Interviewer: What is the target, and where does the binder sit?

Designer: The target is the conjugal transfer protein TrbA from Bacteroidota, or possibly one domain of it. The site spans helices and loops that mix acidic side chains with hydrophobic patches. All structures and binding effects here are predictions, not experimental findings.

Interviewer: The target sequence is: MAKIKGEKQYQLLLKKVEELMEIVNENTSENDPDFIELDVLADLVEEYETEHYPIAVPSLTEVLKLRMLELNLTQKTLAEMLGISASRVSEYLTGKSEPTLQVARKIHQKLNIDANVILGAV

The starting 78-residue minibinder is: MRKYFARAEFETDDGEHTLFIVFDLDDDGRIVHEPRILGPADAPEIAALIAYAAESAKTIEEVEARFERLGIKLYRRR

The predicted pose of the binder on its target:
């Protein structure tokens, strides 16, 4: 399959993907020419983006906030869950401090947050 | 297995942003691969959070619920 050769071509094809997404819906047949074109162009765009715009691992701060929302936790109840002070939770939520390995294990186990997010590795 | 294409819209202080998500669904409507994000150049930090919020979701409905909590609107064309 052809590859996108540069940024100008990428932007034009991404715009075409956007346009086709206004037409293709849940009921569009996989044999519909618009679906087929969207499928092909999306694959080309994804390949280019994987190379030029890789999606990074989100920060621990952002994932902690997400888990607090999902579990209806306050900073106080999160601190109780992790067995640490509220001030330490605040430091993790603002990115001012990194957890120790002991706390990192609790974050992983109790909040189901991937180790690569906790360690900041990609 | 069938691809399903969706739009995710999100508003920041800089204005509105749009990303596109491709889901691979099995015959039961379950997500069988990591959803793919298209258009991350405009909002790479948000794209990372969107990808993480969609991670391990089993259905598009589950993804919608997670996105709603983040203030992200997922458009599903019928």
């Amino acid at each position: 399959m052809a590859k996108i050769k540069g940024e100008k071509q990428y932007q034009l094809l991404l715009k075409k993907v956007e346009e086709l997404m206004e037409i293709v819906n849940e009921n569009t047949s996989e044999n519909d020419p618009d679906f087929i074109e969207l499928d092909v162009l999306a694959d080309l765009v994804e390949e280019y983006e994987t190379e030029h715009y890789p999606i990074a691992v989100p920060s621990l701060t952002e994932v902690l906030k997400l888990r607090m929302l999902e579990l209806n936790l306050t900073q106080k109840t999160l601190a109780e869950m992790l067995g640490i002070s509220a001030s330490r939770v605040s430091e993790y939520l603002t990115g001012k401090s990194e957890p120790t390995l002991q706390v990192a294990r609790k974050i992983h186990q109790k909040l189901n947050i991937d180790a690569n997010v906790i360690l900041g590795a990609v | 297995m069938r691809k399903y294409f969706a739009r995710a819209e999100f508003e920041t202080d800089d204005g509105e942003h749009t990303l596109f998500i491709v889901f691979d669904l099995d015959d039961d409507g379950r997500i069988v691969h990591e959803p793919r994000i298209l258009g991350p150049a405009d909002a790479p930090e948000i794209a990372a959070l969107i990808a993480y919020a969609a991670e391990s979701a089993k259905t598009i409905e589950e993804v919608e619920a997670r996105f709603e909590r983040l203030g992200i609107k997922l458009y599903r064309r019928r």

The first edit to the binder is Y4E, replacing a strand tyrosine that rests against target E26. Is this mutant predicted to bind more tightly than the start?

Designer: No, less tightly. The glutamate finds no steady partner, and binder R2 loses target N25, T28 and E30. A negative charge probably sits badly beside target E26.

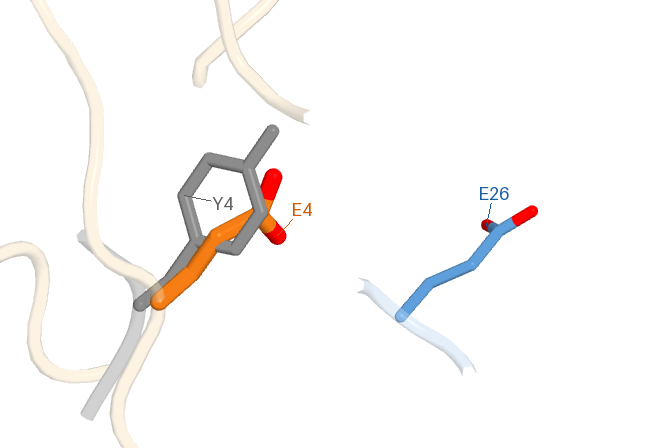
Y4E beside target E26, with the old side chain gray, the new one orange and target residues blue. These views use one predicted model apiece and draw its polar contacts as dashes; the text follows the consensus of the predictions, so the two can differ.

Interviewer: G39R/P40R changes a loop where G39 makes a backbone hydrogen bond to target E49 and P40 touches target E49 and I55. Better, worse or a tie?

Designer: A predicted tie. R39 forms a salt bridge with target E18, and R40 with target E46 and E49. Such pairs may only repay the cost of shedding water and fixing flexible side chains.

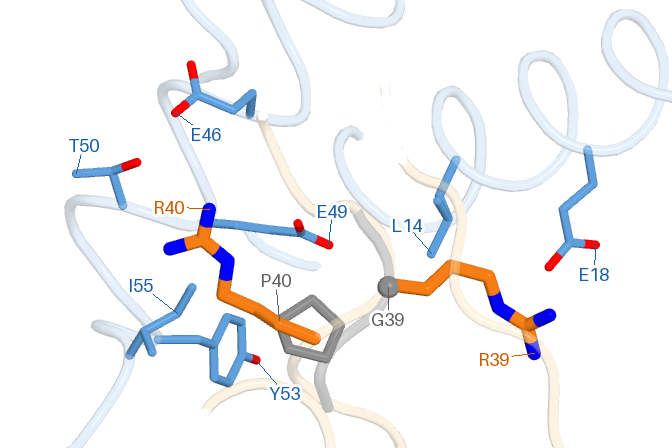
G39R/P40R with target L14, E18, E46, E49, Y53 and I55.

Interviewer: In L38Q/E55V/R77S, the leucine touches target A42 and E46, the glutamate lies near target D114, and the arginine holds target E22, N25 and E26. Does the mutant retain less predicted affinity?

Designer: Yes, far less. The model cannot place the binder reliably, so contacts cannot tell us which edit is responsible.

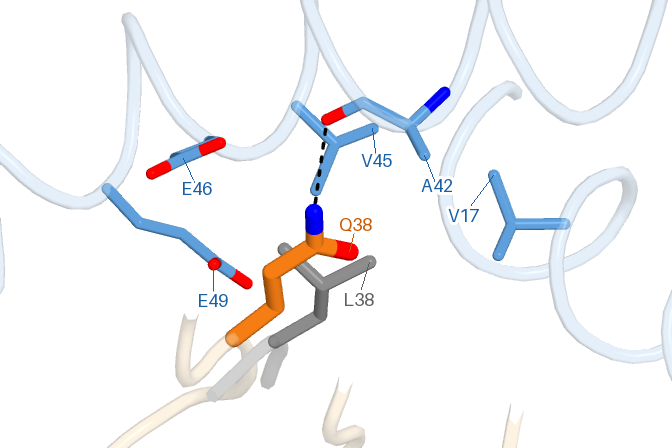
L38Q with target V17, A42, V45, E46 and E49.

Interviewer: E34P/R77N replaces that same arginine and a loop glutamate with no steady contact. Is it an improvement?

Designer: No, it is predicted to be on par. N77 gives up the salt bridge to target E22, but hydrogen-bonds to the backbone of target M21 and V24 and keeps the backbone link to E26. The new bonds plausibly compensate.

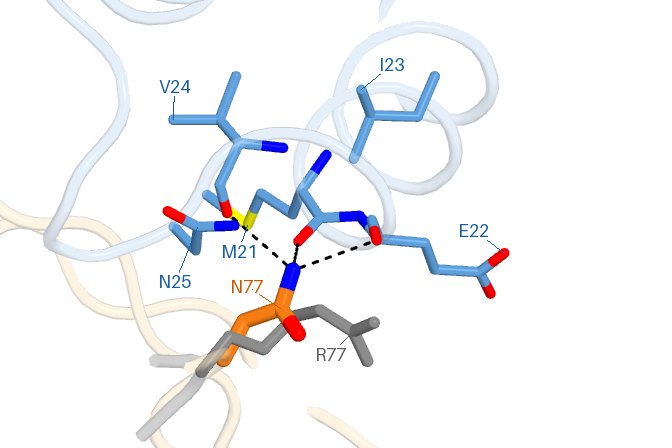
R77N with target M21, E22, V24 and N25.

Interviewer: A41P/A57S changes two loop alanines, the first touching target Y53 and the second without a partner. Is modelled binding tighter?

Designer: Yes, tighter, and this becomes the current lead. P41 still touches target Y53 and S57 has no steady contact, so contacts don't explain the gain. Proline may stiffen the loop, but neither edit is tested alone.

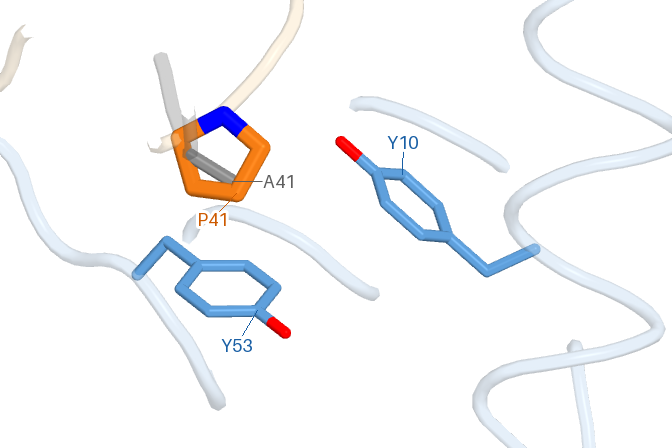
A41P with target Y10 and Y53.

Interviewer: Next is F20H/G39M/R77M. F20 lies against target E18 and M21, G39 bonds to target Y10 and E49, and R77 holds target E22, N25 and E26. How would you tag it?

Designer: Worse than the current lead, by prediction. M39 gains packing, but H20 loses target E18 and M77 touches only target M21. The lost polar bonds at 77 may contribute.

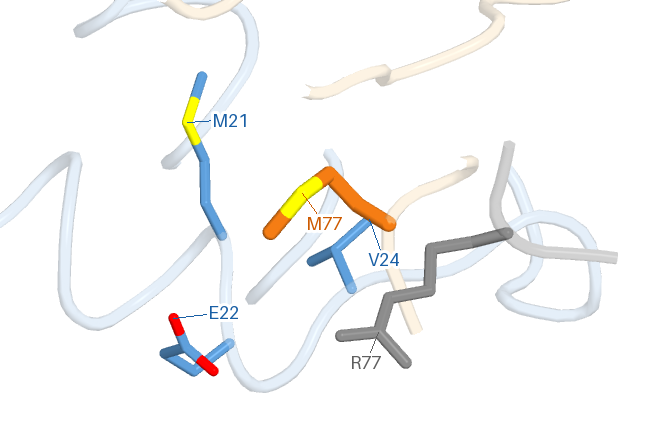
R77M with target M21, E22 and V24, the old binder laid onto the new pose.

Interviewer: A53V enlarges a helix alanine with no steady target contact. Does predicted affinity fall?

Designer: No, it rises, so the current lead now carries A53V too. V53 only grazes target L66, while binder Y52 gains packing against target D114 and binder R2 bonds to the backbone of target E26. The extra bulk may help seat the helix.

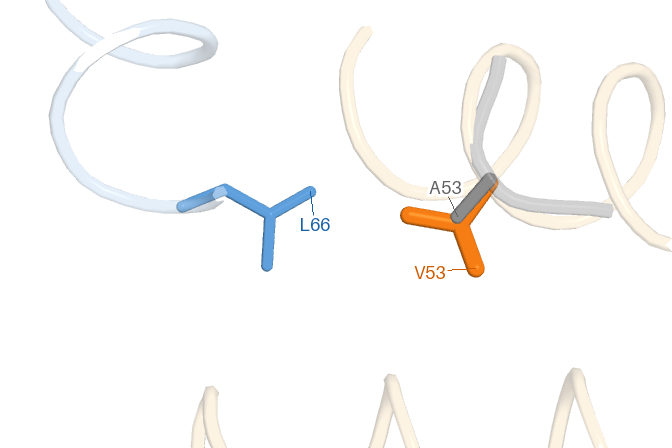
A53V with target L66.

Interviewer: R77L alone replaces the tail arginine that engages target E22, N25 and E26. An improvement?

Designer: No, a predicted step backward. Leucine touches only target M21, and the salt bridge and backbone bonds disappear. This position seems to need polar bonding to hold the tail in place.

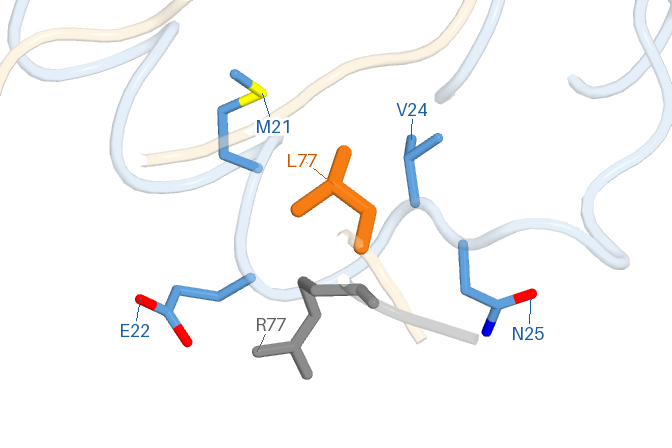
R77L with target M21, E22, V24 and N25.

Interviewer: Consider R2L/R7K/Y52M. R2 bonds to the backbone of target E26 and T28, R7 pairs with target E22, and Y52 covers target P58, V63, D114 and V117. Is tighter binding expected?

Designer: No, looser. K7 keeps the salt bridge, but L2 loses the hydrogen bonds and M52 reaches only target P58 and V63. Either loss could matter.

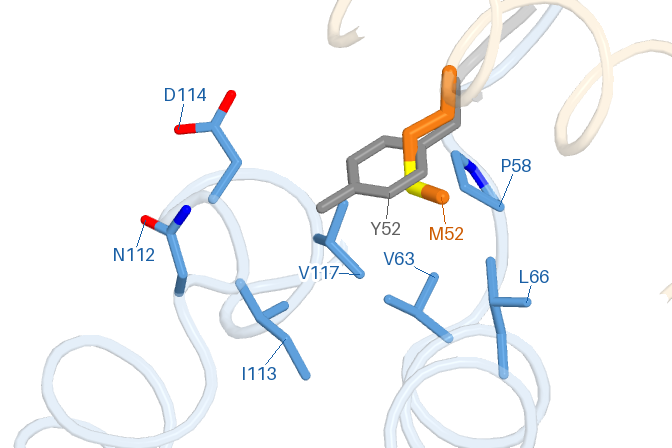
Y52M with target P58, V63, D114 and V117.

Interviewer: In M1R/Y4K/L70W, the methionine brushes target E30, the tyrosine meets target E26, and the leucine, on the second helix, meets target L66. Better, worse or tied?

Designer: Tied in the predictions, with each new residue keeping the same partner. Tolerance of lysine at 4 fits the idea that glutamate's charge is the trouble there.

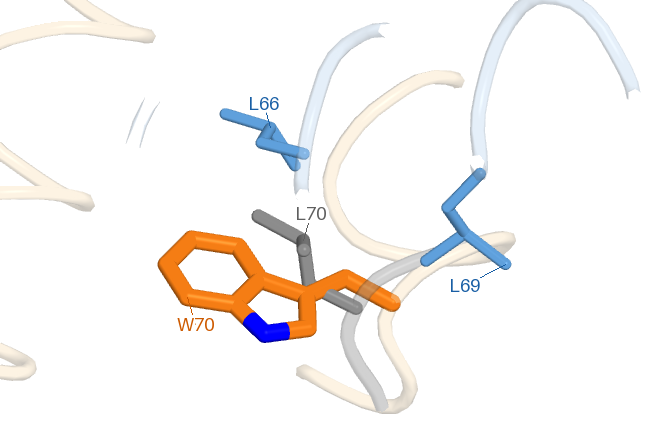
L70W with target L66 and L69.

Interviewer: F20L/Y52M removes two rings, one against target E18 and M21, the other across target P58, V63, D114 and V117. Does it retain less computed affinity?

Designer: Yes, less. L20 keeps both partners, while M52 again loses target D114 and V117. That suggests the broad tyrosine ring matters, although Y52M is not isolated.

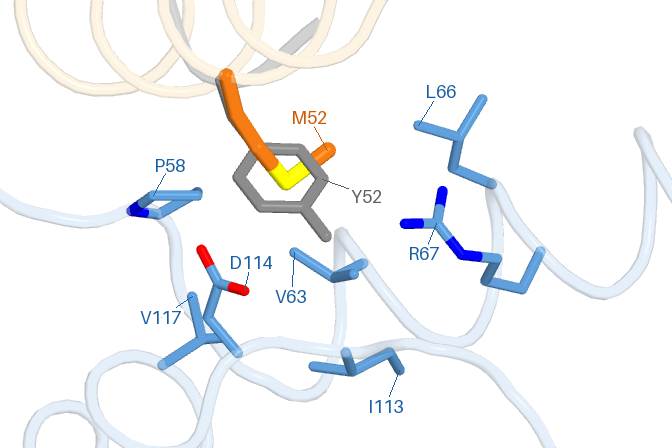
Y52M with target P58, V63, L66, D114 and V117.

Interviewer: I21V trims a strand residue with no steady target contact. Does it improve on the current lead?

Designer: No, it is modelled as on par. Valine makes no contact either, and the binder apparently tolerates one less carbon there.

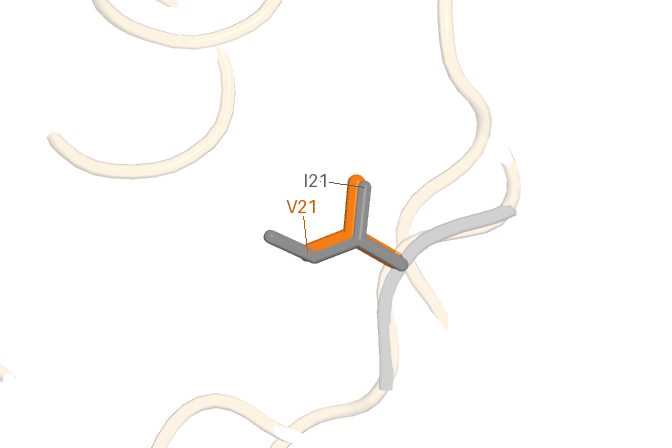
I21V, with no target residue close enough to draw.

Interviewer: Y4N/F5L/R36M changes three strand residues. Y4 touches target E26, F5 nestles among target M21, F35 and L38, and R36 pairs with target D43 and E46. Is predicted binding tighter?

Designer: No, it is weaker. N4 hydrogen-bonds to target E26, but L5 trades target F35 and L38 for V24, M36 forms no salt bridges, and binder K3 loses target D39. Leucine may underfill the hydrophobic patch, though the effects cannot be separated.

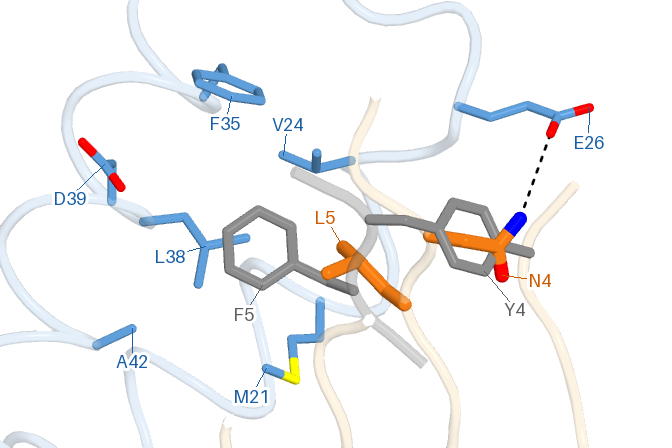
Y4N/F5L with target M21, V24, E26, F35 and L38.

Interviewer: What about Y4Q/L49F/Y52H? Y4 rests on target E26, L49 skims target P58, E62 and V63, and Y52 covers its usual patch. What is your verdict?

Designer: Far worse in the model. Q4 hardly reaches target E26, F49 presses against target E62 and L66, and H52 loses target D114 and V117. That loss echoes Y52M, but the other edits may share the blame.

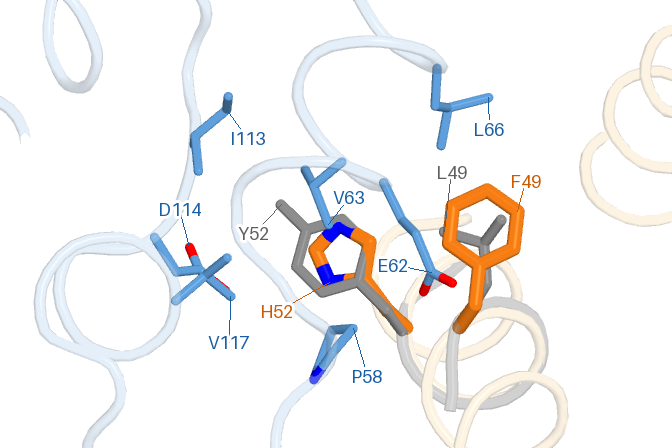
L49F/Y52H with target P58, E62, V63, L66, D114 and V117.

Interviewer: In I37V/P40V/S56Q, the isoleucine touches target I55, the proline now touches target L14, and the serine has no steady partner. Is any predicted affinity lost?

Designer: No, it holds more and becomes the current lead. V37 keeps target I55. V40 lies against target E49, Y53 and I55, with a backbone hydrogen bond to E49, and Q56 reaches from the first helix to bond with target D114. Better loop packing and the longer polar side chain could both help.

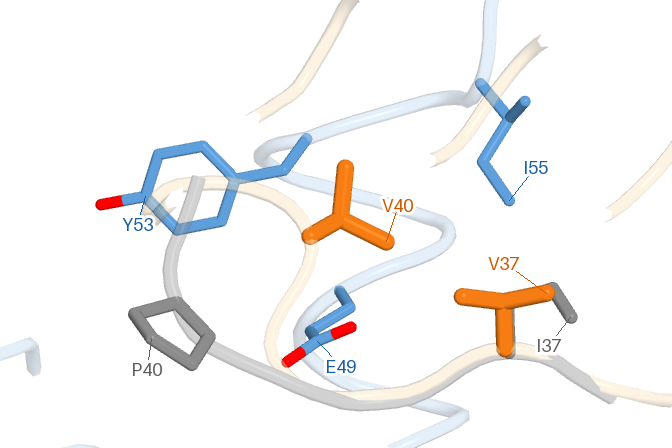
I37V/P40V with target E49, Y53 and I55, the old binder laid onto the new pose.

Interviewer: Q56A/R69K/R77F replaces that glutamine, the arginine contacting target L69 and E70, and the arginine holding target E22, N25 and E26. Is that an improvement?

Designer: No, the prediction is a step backward. A56 loses target D114, K69 loses the bond to target L69's backbone, and F77 merely leans on target E26. All three give up polar bonds, which is the likely cost.

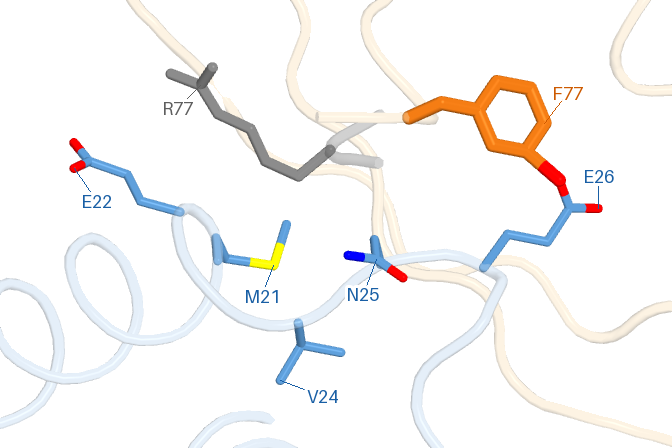
R77F with target M21, E22, V24, N25 and E26.

Interviewer: D14E/L70V/R77N changes a loop aspartate with no partner, the leucine on target L66, and that same tail arginine. Is it expected to bind more tightly?

Designer: No, just as tightly. E14 stays unengaged, V70 keeps target L66, and N77 again bonds to the backbone of target M21, V24 and E26. Hydrogen bonding seems able to stand in for charge at 77.

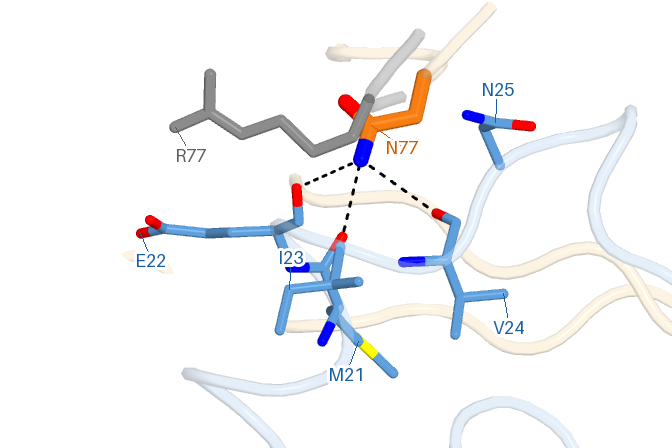
R77N with target M21, E22, I23, V24 and N25.

Interviewer: R36Q replaces a strand arginine that, in the current lead, simply rests against target E46. Better, worse or a tie?

Designer: A computed tie. Q36 keeps that contact and hydrogen-bonds to target D43 and E46, so a neutral polar side chain appears sufficient.

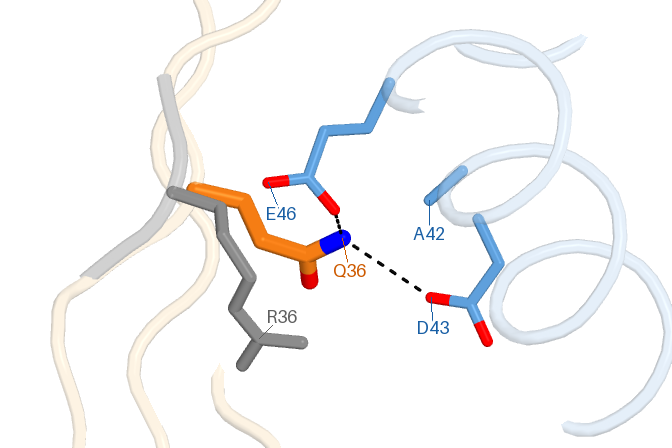
R36Q with target A42, D43 and E46.

Interviewer: L38Q alone replaces the strand leucine lying against target A42, V45 and E46. Does it retain less predicted affinity?

Designer: Yes, less. Q38 still touches target A42 and V45 and even bonds to A42's backbone, but loses E46. One hydrogen bond probably cannot repay burying an amide against a nonpolar patch.

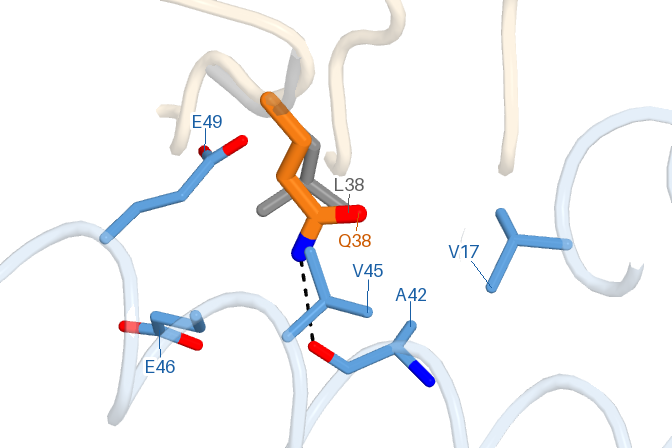
L38Q with target V17, A42, V45, E46 and E49.

Interviewer: Which design comes out best overall?

Designer: The one carrying I37V/P40V/A41P/A53V/S56Q/A57S, which is predicted to bind far better than the start, with a confidently modelled interface.

Its sequence is: MRKYFARAEFETDDGEHTLFIVFDLDDDGRIVHEPRVLGVPDAPEIAALIAYVAEQSKTIEEVEARFERLGIKLYRRR

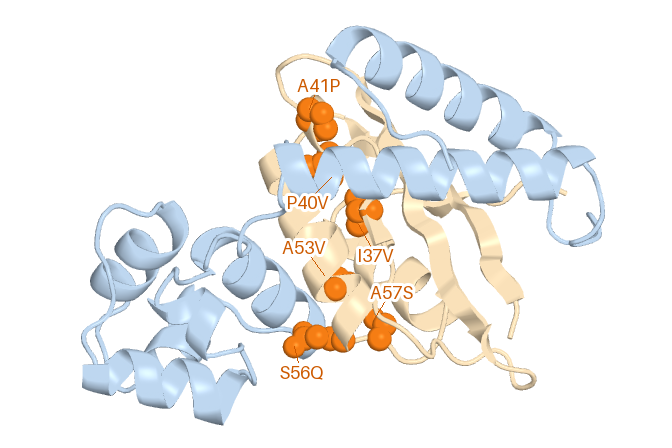
The final complex, with the target pale blue, the binder pale orange and side chains that differ from the start as orange spheres.

Interviewer: So what does this target want from a binder?

Designer: The predictions favor hydrophobic packing bordered by polar bonds. Binder L38 suits the patch at target A42 and V45. Aromatic rings appear preferred at binder F5, against target M21, F35 and L38, and at binder Y52, across target P58, V63 and V117, though that evidence comes from combined edits. Valine at binder 53 helps on its own. Binder V40 and P41 near target Y53, and binder Q56 beside target D114, belong to favorable combinations.

Binder position 77 does best with a side chain that hydrogen-bonds, such as arginine or asparagine. There is also latitude at binder 36, which accepts glutamine, and at 70, where smaller and larger hydrophobic residues appear tolerated.

The predictions disfavor glutamate at binder 4, glutamine at 38, hydrophobic residues at 77 and, probably, giving up the tyrosine at 52. Although the target is acidic, extra salt bridges from binder positions 39 and 40 bring no predicted gain.